# Side-chain changes in a minibinder against UbiE

The target was the ubiquinone/menaquinone biosynthesis C-methyltransferase UbiE.

Target sequence: MEFLDIMSISHRYMEILNPSTPEKIIKLGKLLKLKKGKRVIDFGCGCAEPLSLWAEEFGITGIGIDISEDFCDRARQKLASKGLSDRIEIVCSNGADYIFEKGVFDAATCIGSTFIFGGCQQTLQVLKRAVHQNGRLGIGETHWLSNQVHPVYAQKQTTTHTEAELTQFIRDEGFELEYIIRASYDDWDRYISDGWYGLIRWLEENPTHADYEQVFKHFRTDQDDYLQFLRQSMGWAMYCLAPMKSR

Starting binder sequence: NDPLFPFGSIFLMMMAAAAIAKFLEKRKDDDGDDDLSSSSSDDAIKLMNEAFDEYYDLIDEARKR

Structure prediction before any mutation:
Amino acid sequence: MEFLDIMSISHRYMEILNPSTPEKIIKLGKLLKLKKGKRVIDFGCGCAEPLSLWAEEFGITGIGIDISEDFCDRARQKLASKGLSDRIEIVCSNGADYIFEKGVFDAATCIGSTFIFGGCQQTLQVLKRAVHQNGRLGIGETHWLSNQVHPVYAQKQTTTHTEAELTQFIRDEGFELEYIIRASYDDWDRYISDGWYGLIRWLEENPTHADYEQVFKHFRTDQDDYLQFLRQSMGWAMYCLAPMKSR
Amino acid sequence: NDPLFPFGSIFLMMMAAAAIAKFLEKRKDDDGDDDLSSSSSDDAIKLMNEAFDEYYDLIDEARKR
């Protein structure tokens, strides 16, 4: 079983593929100053629920990029069912390979997908090239809730940061942290539980599959990690970033 | 019996991100190129699958104890 297969299984019952909500996604759209005629690019768009909500609520057009053929197929079906296929283009490719016209977007976003570019700061470097001088950025990102990080994480991980560190990256890339939309405990529990639900349903449907034990181990490890460590140690938030004029 | 290690799905995503970051940094040093557009979809999927294999190796090692 490959990486994208397990992602498809765990996310199959979700429309928002992160610990956010429709109301918080719409709030991010307001903070990004989205309105009719604005153009958005979303890297790692998943099933395109943010772009779909923004198109319906604000009348934007946009481009969503995702490497998952499954998520791209689901996104296109969703957009077609809502009559949005002429407003939102879905590109099934690695977002890091996507060639975009620089400076033409009113907002650029990467919501829970900074791994595409290898981390938050690298993501900001890409997003800022997509927007015009007054364009805002939106990122959704994990962060440590304290400086006390489990030794295994500290030794093996270099891409998760505190919010103080994220704020410094934002400033270094020429933006100001304008607003934080934090995931609640309920938002986290829903996202993680929906993932477990997808894994359990797959196990029930596939009792003799060659990968049954691998998926079961993944489910147990994910649940044990969340309940015993991650829930108390890690946050997630969406950040609205306002441009700061460089001198 | 063994102590629980934090090897959930978020840890897997962090491993994938770290692998991608290291790969991109090495390419920058070789070429001096700051353009991320030179990566292909096949290379990114390969790195994700390598991180996924390493992730399960870590889980298996933790469960042996």

All structures and effects on binding were computed from predictions of the interface, and none was measured.

## Helix 2 at the target's N-terminus

The first candidate carried N49Y, in the binder's second helix. Its predicted affinity fell below that of the starting design, which served as the baseline. N49 had rested against target E2 and formed a hydrogen bond to the backbone of target F3. With tyrosine there, the binder could not be placed reliably, so its new contacts were unknown. A short amide suits a backbone partner, and the much longer tyrosine plausibly could not keep that geometry. N49 was retained.

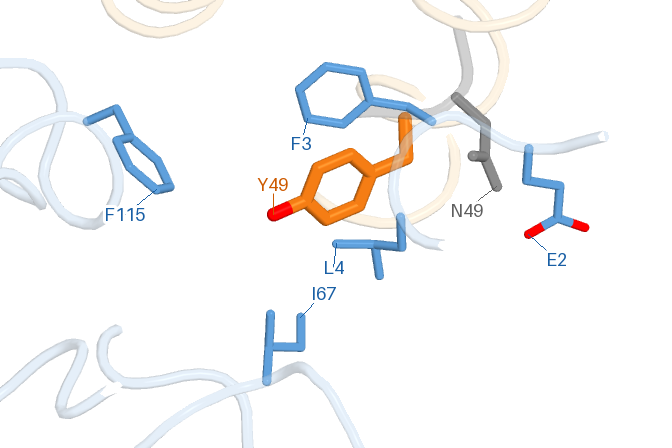
N49Y near target E2, F3 and L4, with the old side chain in gray, the new one in orange and target residues in blue. Only one of the repeated predictions is pictured each time, with dashes for its possible hydrogen bonds; a bond that most other predictions lack is treated as absent in the text.

## The N-terminal loop and helix 1

The P6E variant, altered in the binder's opening loop, was predicted to bind worse than the baseline. P6 had lain against target H150, Y153 and F229, with a hydrogen bond from its backbone to Y153. No dependable pose emerged for the variant. Glutamate may have loosened the loop while bringing a charge to a largely aromatic patch, and the change was discarded.

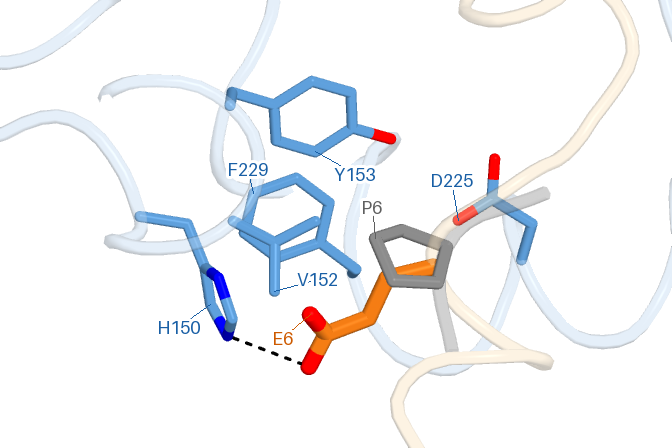
P6E beside target H150, Y153 and F229.

Against the target, the G8V variant performed worse than the baseline in the prediction. Binder G8, just ahead of helix 1, had made a backbone hydrogen bond to target D225. The valine complex was too uncertain to interpret, but a branched side chain could have crowded this close approach or resisted a backbone shape that glycine adopts easily.

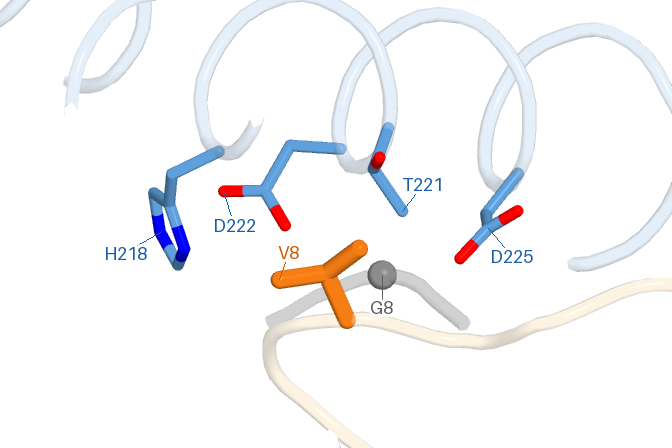
G8V among target H218, T221, D222 and D225.

The next candidate put G8K at the same site, and computed binding worsened. Lysine might have paired with target D222 or D225, yet no credible binding arrangement was found. Since both a hydrophobic and a charged replacement lost ground, the likelier requirement was glycine's small size or backbone freedom. G8 stayed.

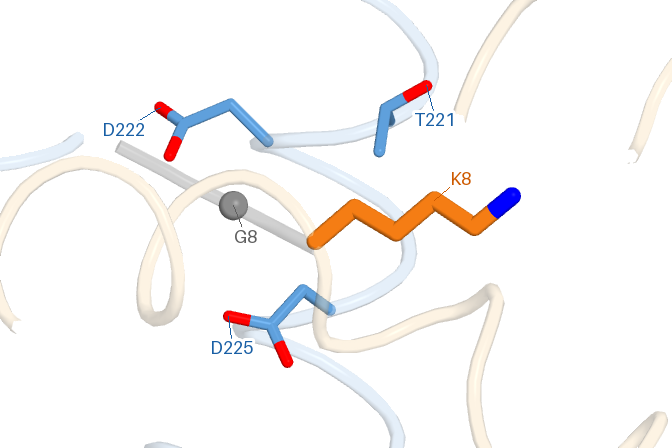
G8K, with the variant laid onto the earlier design's pose, near target T221, D222 and D225.

In essence, A17H in helix 1 pushed predicted binding downward. Binder A17 had fitted against target F115 and T159, whereas the variant had no trustworthy placement. The rigid imidazole ring may have fitted poorly between them, although one replacement could not show that every larger residue would. The starting design remained the baseline.

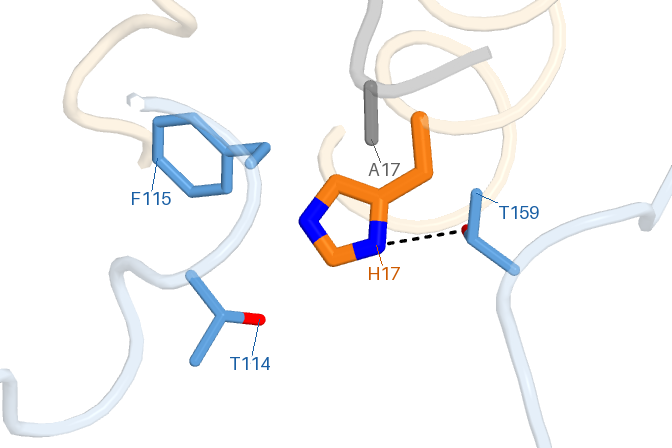
A17H beside target T114, F115 and T159.

## The connecting loop and its flanking helices

One candidate combined S38A, in the binder's connecting loop, with S41T, at the start of helix 2. Its predicted affinity improved. S38 had only grazed target D97, and A38 made no lasting contact. T41 kept the serine's hydrogen bond to the backbone of target N94 and its own backbone bond to D97, while adding packing against target I67. Elsewhere, binder I20 lost contact with target G118.

Threonine keeps a hydroxyl and adds a methyl group, which could suit a site with both polar and hydrophobic neighbours. Neither change was tried alone, however, so the gain belonged to the pair. Both entered the baseline.

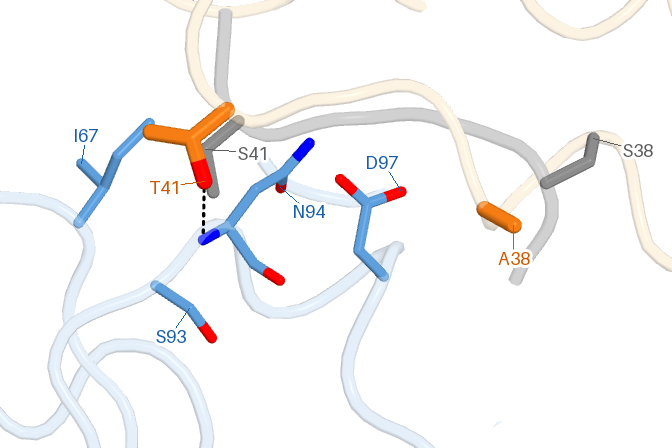
S41T and S38A with target I67, S93, N94 and D97.

The D35P variant was expected to bind about as well as this new baseline. Neither aspartate nor proline at this binder loop position touched the target consistently, which may explain why removing a charge and restricting the backbone mattered little. D35 was kept.

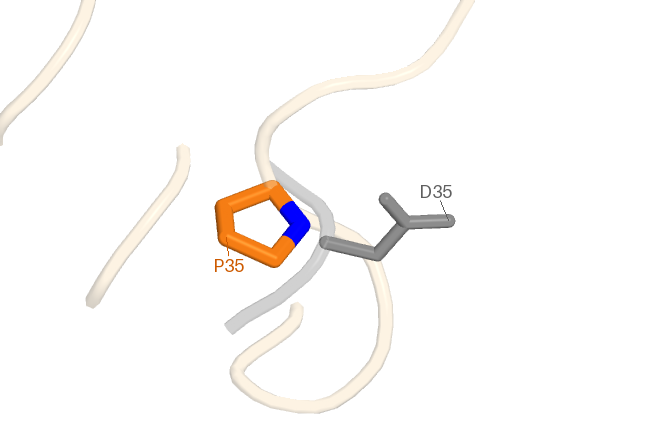
D35P, with no target residue close enough to be drawn.

Modelled against the target, the A16V variant outperformed the baseline. Both alanine and valine at this helix 1 position contacted target F3, but valine offered the ring more hydrocarbon surface, a plausible source of the gain. Contacts in the binder's opening loop also shifted: F5 came to lie against target H150, V152 and Y153, while P6 lost its packing with V152 and Y153 and its backbone bond to Y153. The benefit therefore need not have been purely local. A16V was carried forward.

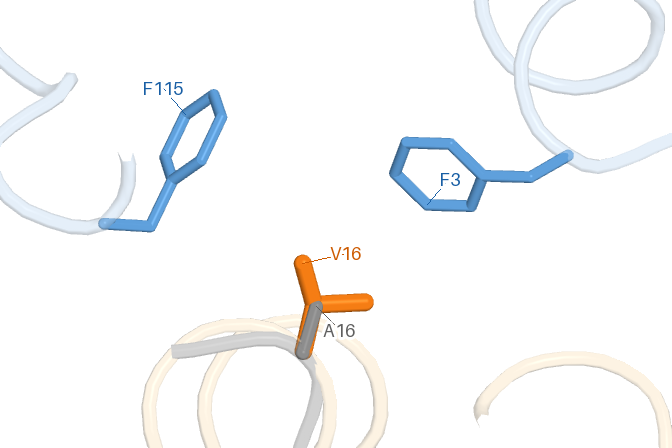
A16V next to target F3 and F115.

With S39L, in the connecting loop, predicted binding improved. Binder S39 had no persistent target contact in the baseline, whereas L39 formed a backbone hydrogen bond to target N94. Binder M14 also gained contact with target M234. Because the new bond used the main chain, leucine may have acted by favouring a different loop conformation. S39L joined the baseline.

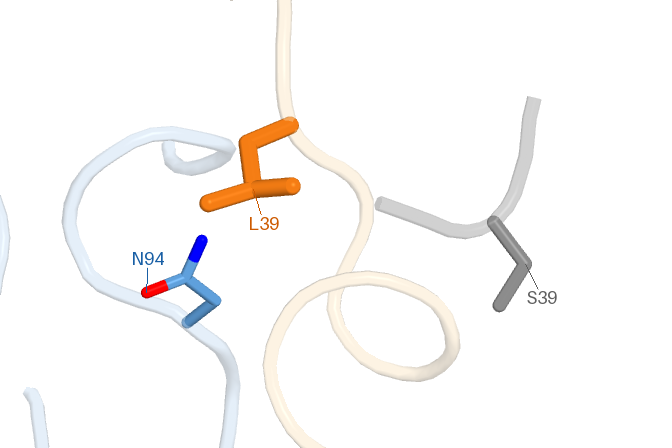
S39L near target N94, with the old binder laid onto the new pose.

## The middle of helix 1

On balance, M14Q moved computed binding neither up nor down. Binder M14 had nestled among target W144, Y153, Q157, T160 and M234. Q14 kept the packing against Y153 and Q157 and formed a hydrogen bond to T160. The polar bond appeared to compensate for the lost hydrophobic contact, and the baseline was left as it was.

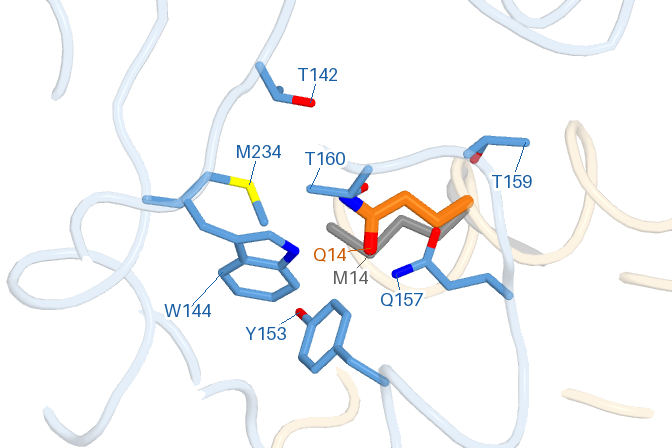
M14Q among target W144, Y153, Q157, T160 and M234.

The next candidate joined M14Q with A17E and the loop change S40T. Predicted affinity for the combination rose. Binder Q14 again traded methionine's broad packing for a hydrogen bond to target T160, while still touching Y153. Where A17 had simply rested on target F115 and T159, E17 formed hydrogen bonds to T114, T159 and the backbone of F115, and lay against F115, G118 and G119. It also came close to the like charge of target E141, a possible cost.

Binder T40, like the serine before it, only brushed target N94 and D97. Binder L36 gained contact with target A96 and F117, while binder L24 lost its contact with F117. The bonds from E17 offered an attractive explanation, since M14Q alone had been neutral, but A17E was never separated from its companions. Its accommodation did suggest that histidine's difficulty had involved shape or chemistry more than size alone. All three changes were adopted.

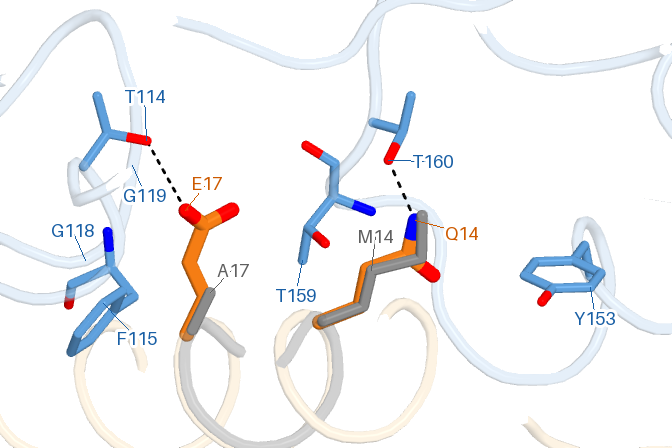
M14Q and A17E with target T114, F115, G118, Y153, T159 and T160.

## The contact face of helix 2

The variant carrying I45K and Y56L was predicted to bind about as well as the baseline. Binder K45 preserved isoleucine's contacts with target L4 and I67, presumably through the hydrocarbon part of its side chain. Binder Y56 had lain against target Q214, K217 and H218 and hydrogen-bonded to H218, but L56 reached only Q214. Elsewhere, binder P6, L24 and F52 gained contacts with target F229, F117 and M1, respectively, and binder F7 lost target V152. The gains may have offset the losses. Neither change was kept.

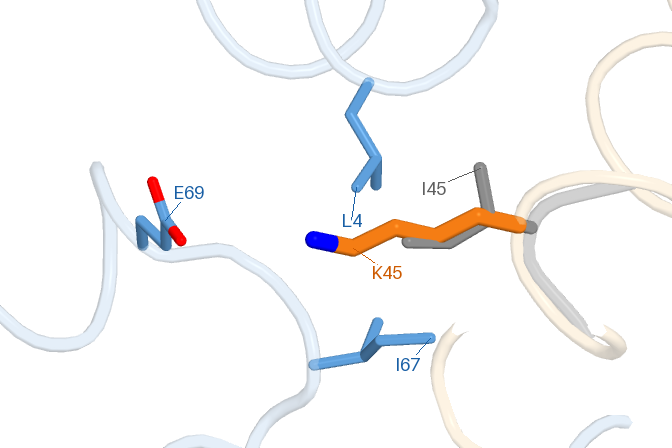
I45K beside target L4, I67 and E69.

Against the target, the Y56K variant performed on par with the baseline in the prediction. Binder K56 gave up tyrosine's interactions with target K217 and H218, kept Q214, and hydrogen-bonded to the backbone of target M1. Among other shifts, binder Y55 gained a hydrogen bond to H218, perhaps standing in for its neighbour, while binder L36 lost target A96 and F117. Tyrosine thus seemed dispensable at position 56, but it stayed in the baseline.

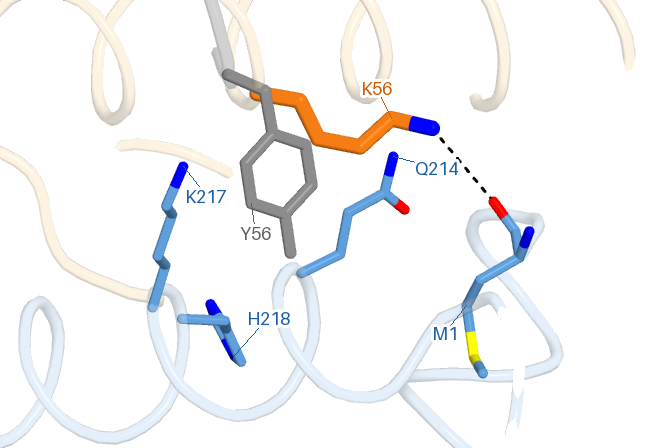
Y56K with target M1, Q214, K217 and H218.

## The approach to helix 1

For F7L, in the binder's opening loop, predicted binding held. F7 had contacted target V152 and K156, and L7 retained only K156, while binder P6 gained target F229. A smaller hydrophobic side chain apparently sufficed, but it brought no advantage and was not adopted.

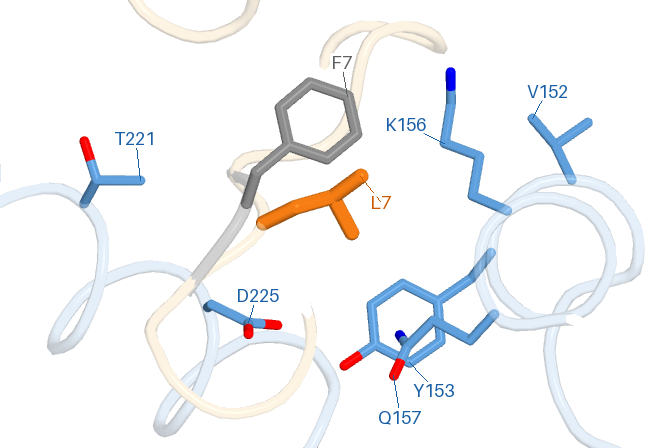
F7L near target V152, Y153 and K156.

Essentially, L4R left modelled binding where it was. Binder L4 had touched target Q228 in the starting design but had no stable partner in the baseline, and arginine found none either. Target F229 exchanged binder F5 for P6, and binder F7 lost target V152. Position 4 seemed to contribute little directly, and the leucine remained.

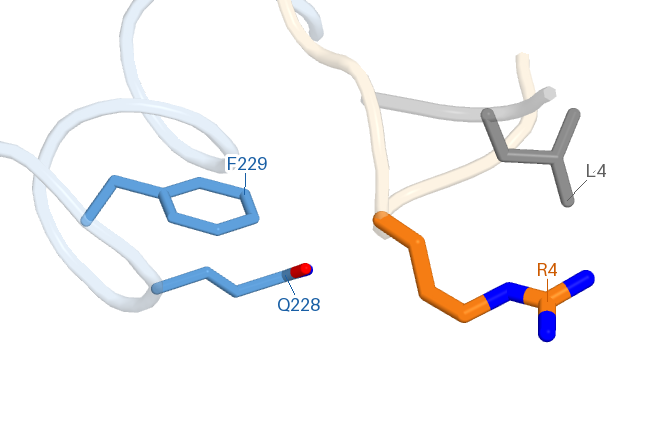
L4R near target Q228 and F229, with the old binder laid onto the new pose.

Predicted affinity for S9I, at the start of helix 1, was about unaltered. Binder S9 had hydrogen-bonded to target D222 through both backbone and side chain. I9 kept the backbone bond and replaced the hydroxyl's bond with packing against target M7 and D222. Other contacts moved in both directions: binder I10 gained target W188, for example, while binder Y56 lost its hydrogen bond to target H218. Added packing may have balanced the lost polar bonds, and S9 was retained.

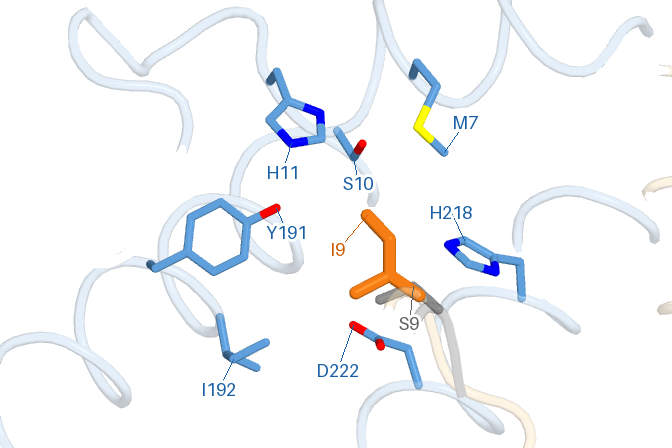
S9I among target M7, H218 and D222.

## The interface as a whole

The best design was the candidate that added M14Q, A17E and S40T to the earlier S38A, S41T, A16V and S39L. It was predicted to bind far better than the starting design, and its interface was modelled with confidence.

Final binder sequence: NDPLFPFGSIFLMQMVEAAIAKFLEKRKDDDGDDDLSALTTDDAIKLMNEAFDEYYDLIDEARKR

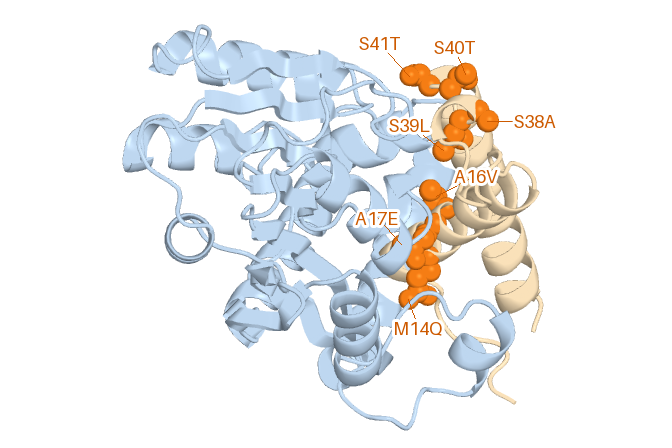
The whole final complex, with the target in pale blue, the binder in pale orange and side chains that differ from the start as orange spheres.

The predictions favoured hydrophobic side chains over target F3, I67 and F115, supplied by binder L12, M13, V16, I20, I45, M48 and F52. Valine was preferred to alanine at binder position 16, and leucine to serine at loop position 39, each on the evidence of a single change. Polar residues complemented this packing: binder Q14 bonded to target T160, E17 to target T114, T159 and the F115 backbone, and T41 to the target N94 backbone. These three were favoured only as parts of combinations.

The predictions also favoured keeping proline at binder position 6, glycine at 8 and asparagine at 49, where ring shape, minimal size and a short amide, respectively, seemed to matter. The changes to avoid were glutamate at 6, valine or lysine at 8, histidine at 17 and tyrosine at 49. Binder positions 4, 7, 9, 35, 45 and 56 tolerated the replacements tried, but exchanging one contact for another, or altering a residue that stayed clear of the target, brought no predicted gain there.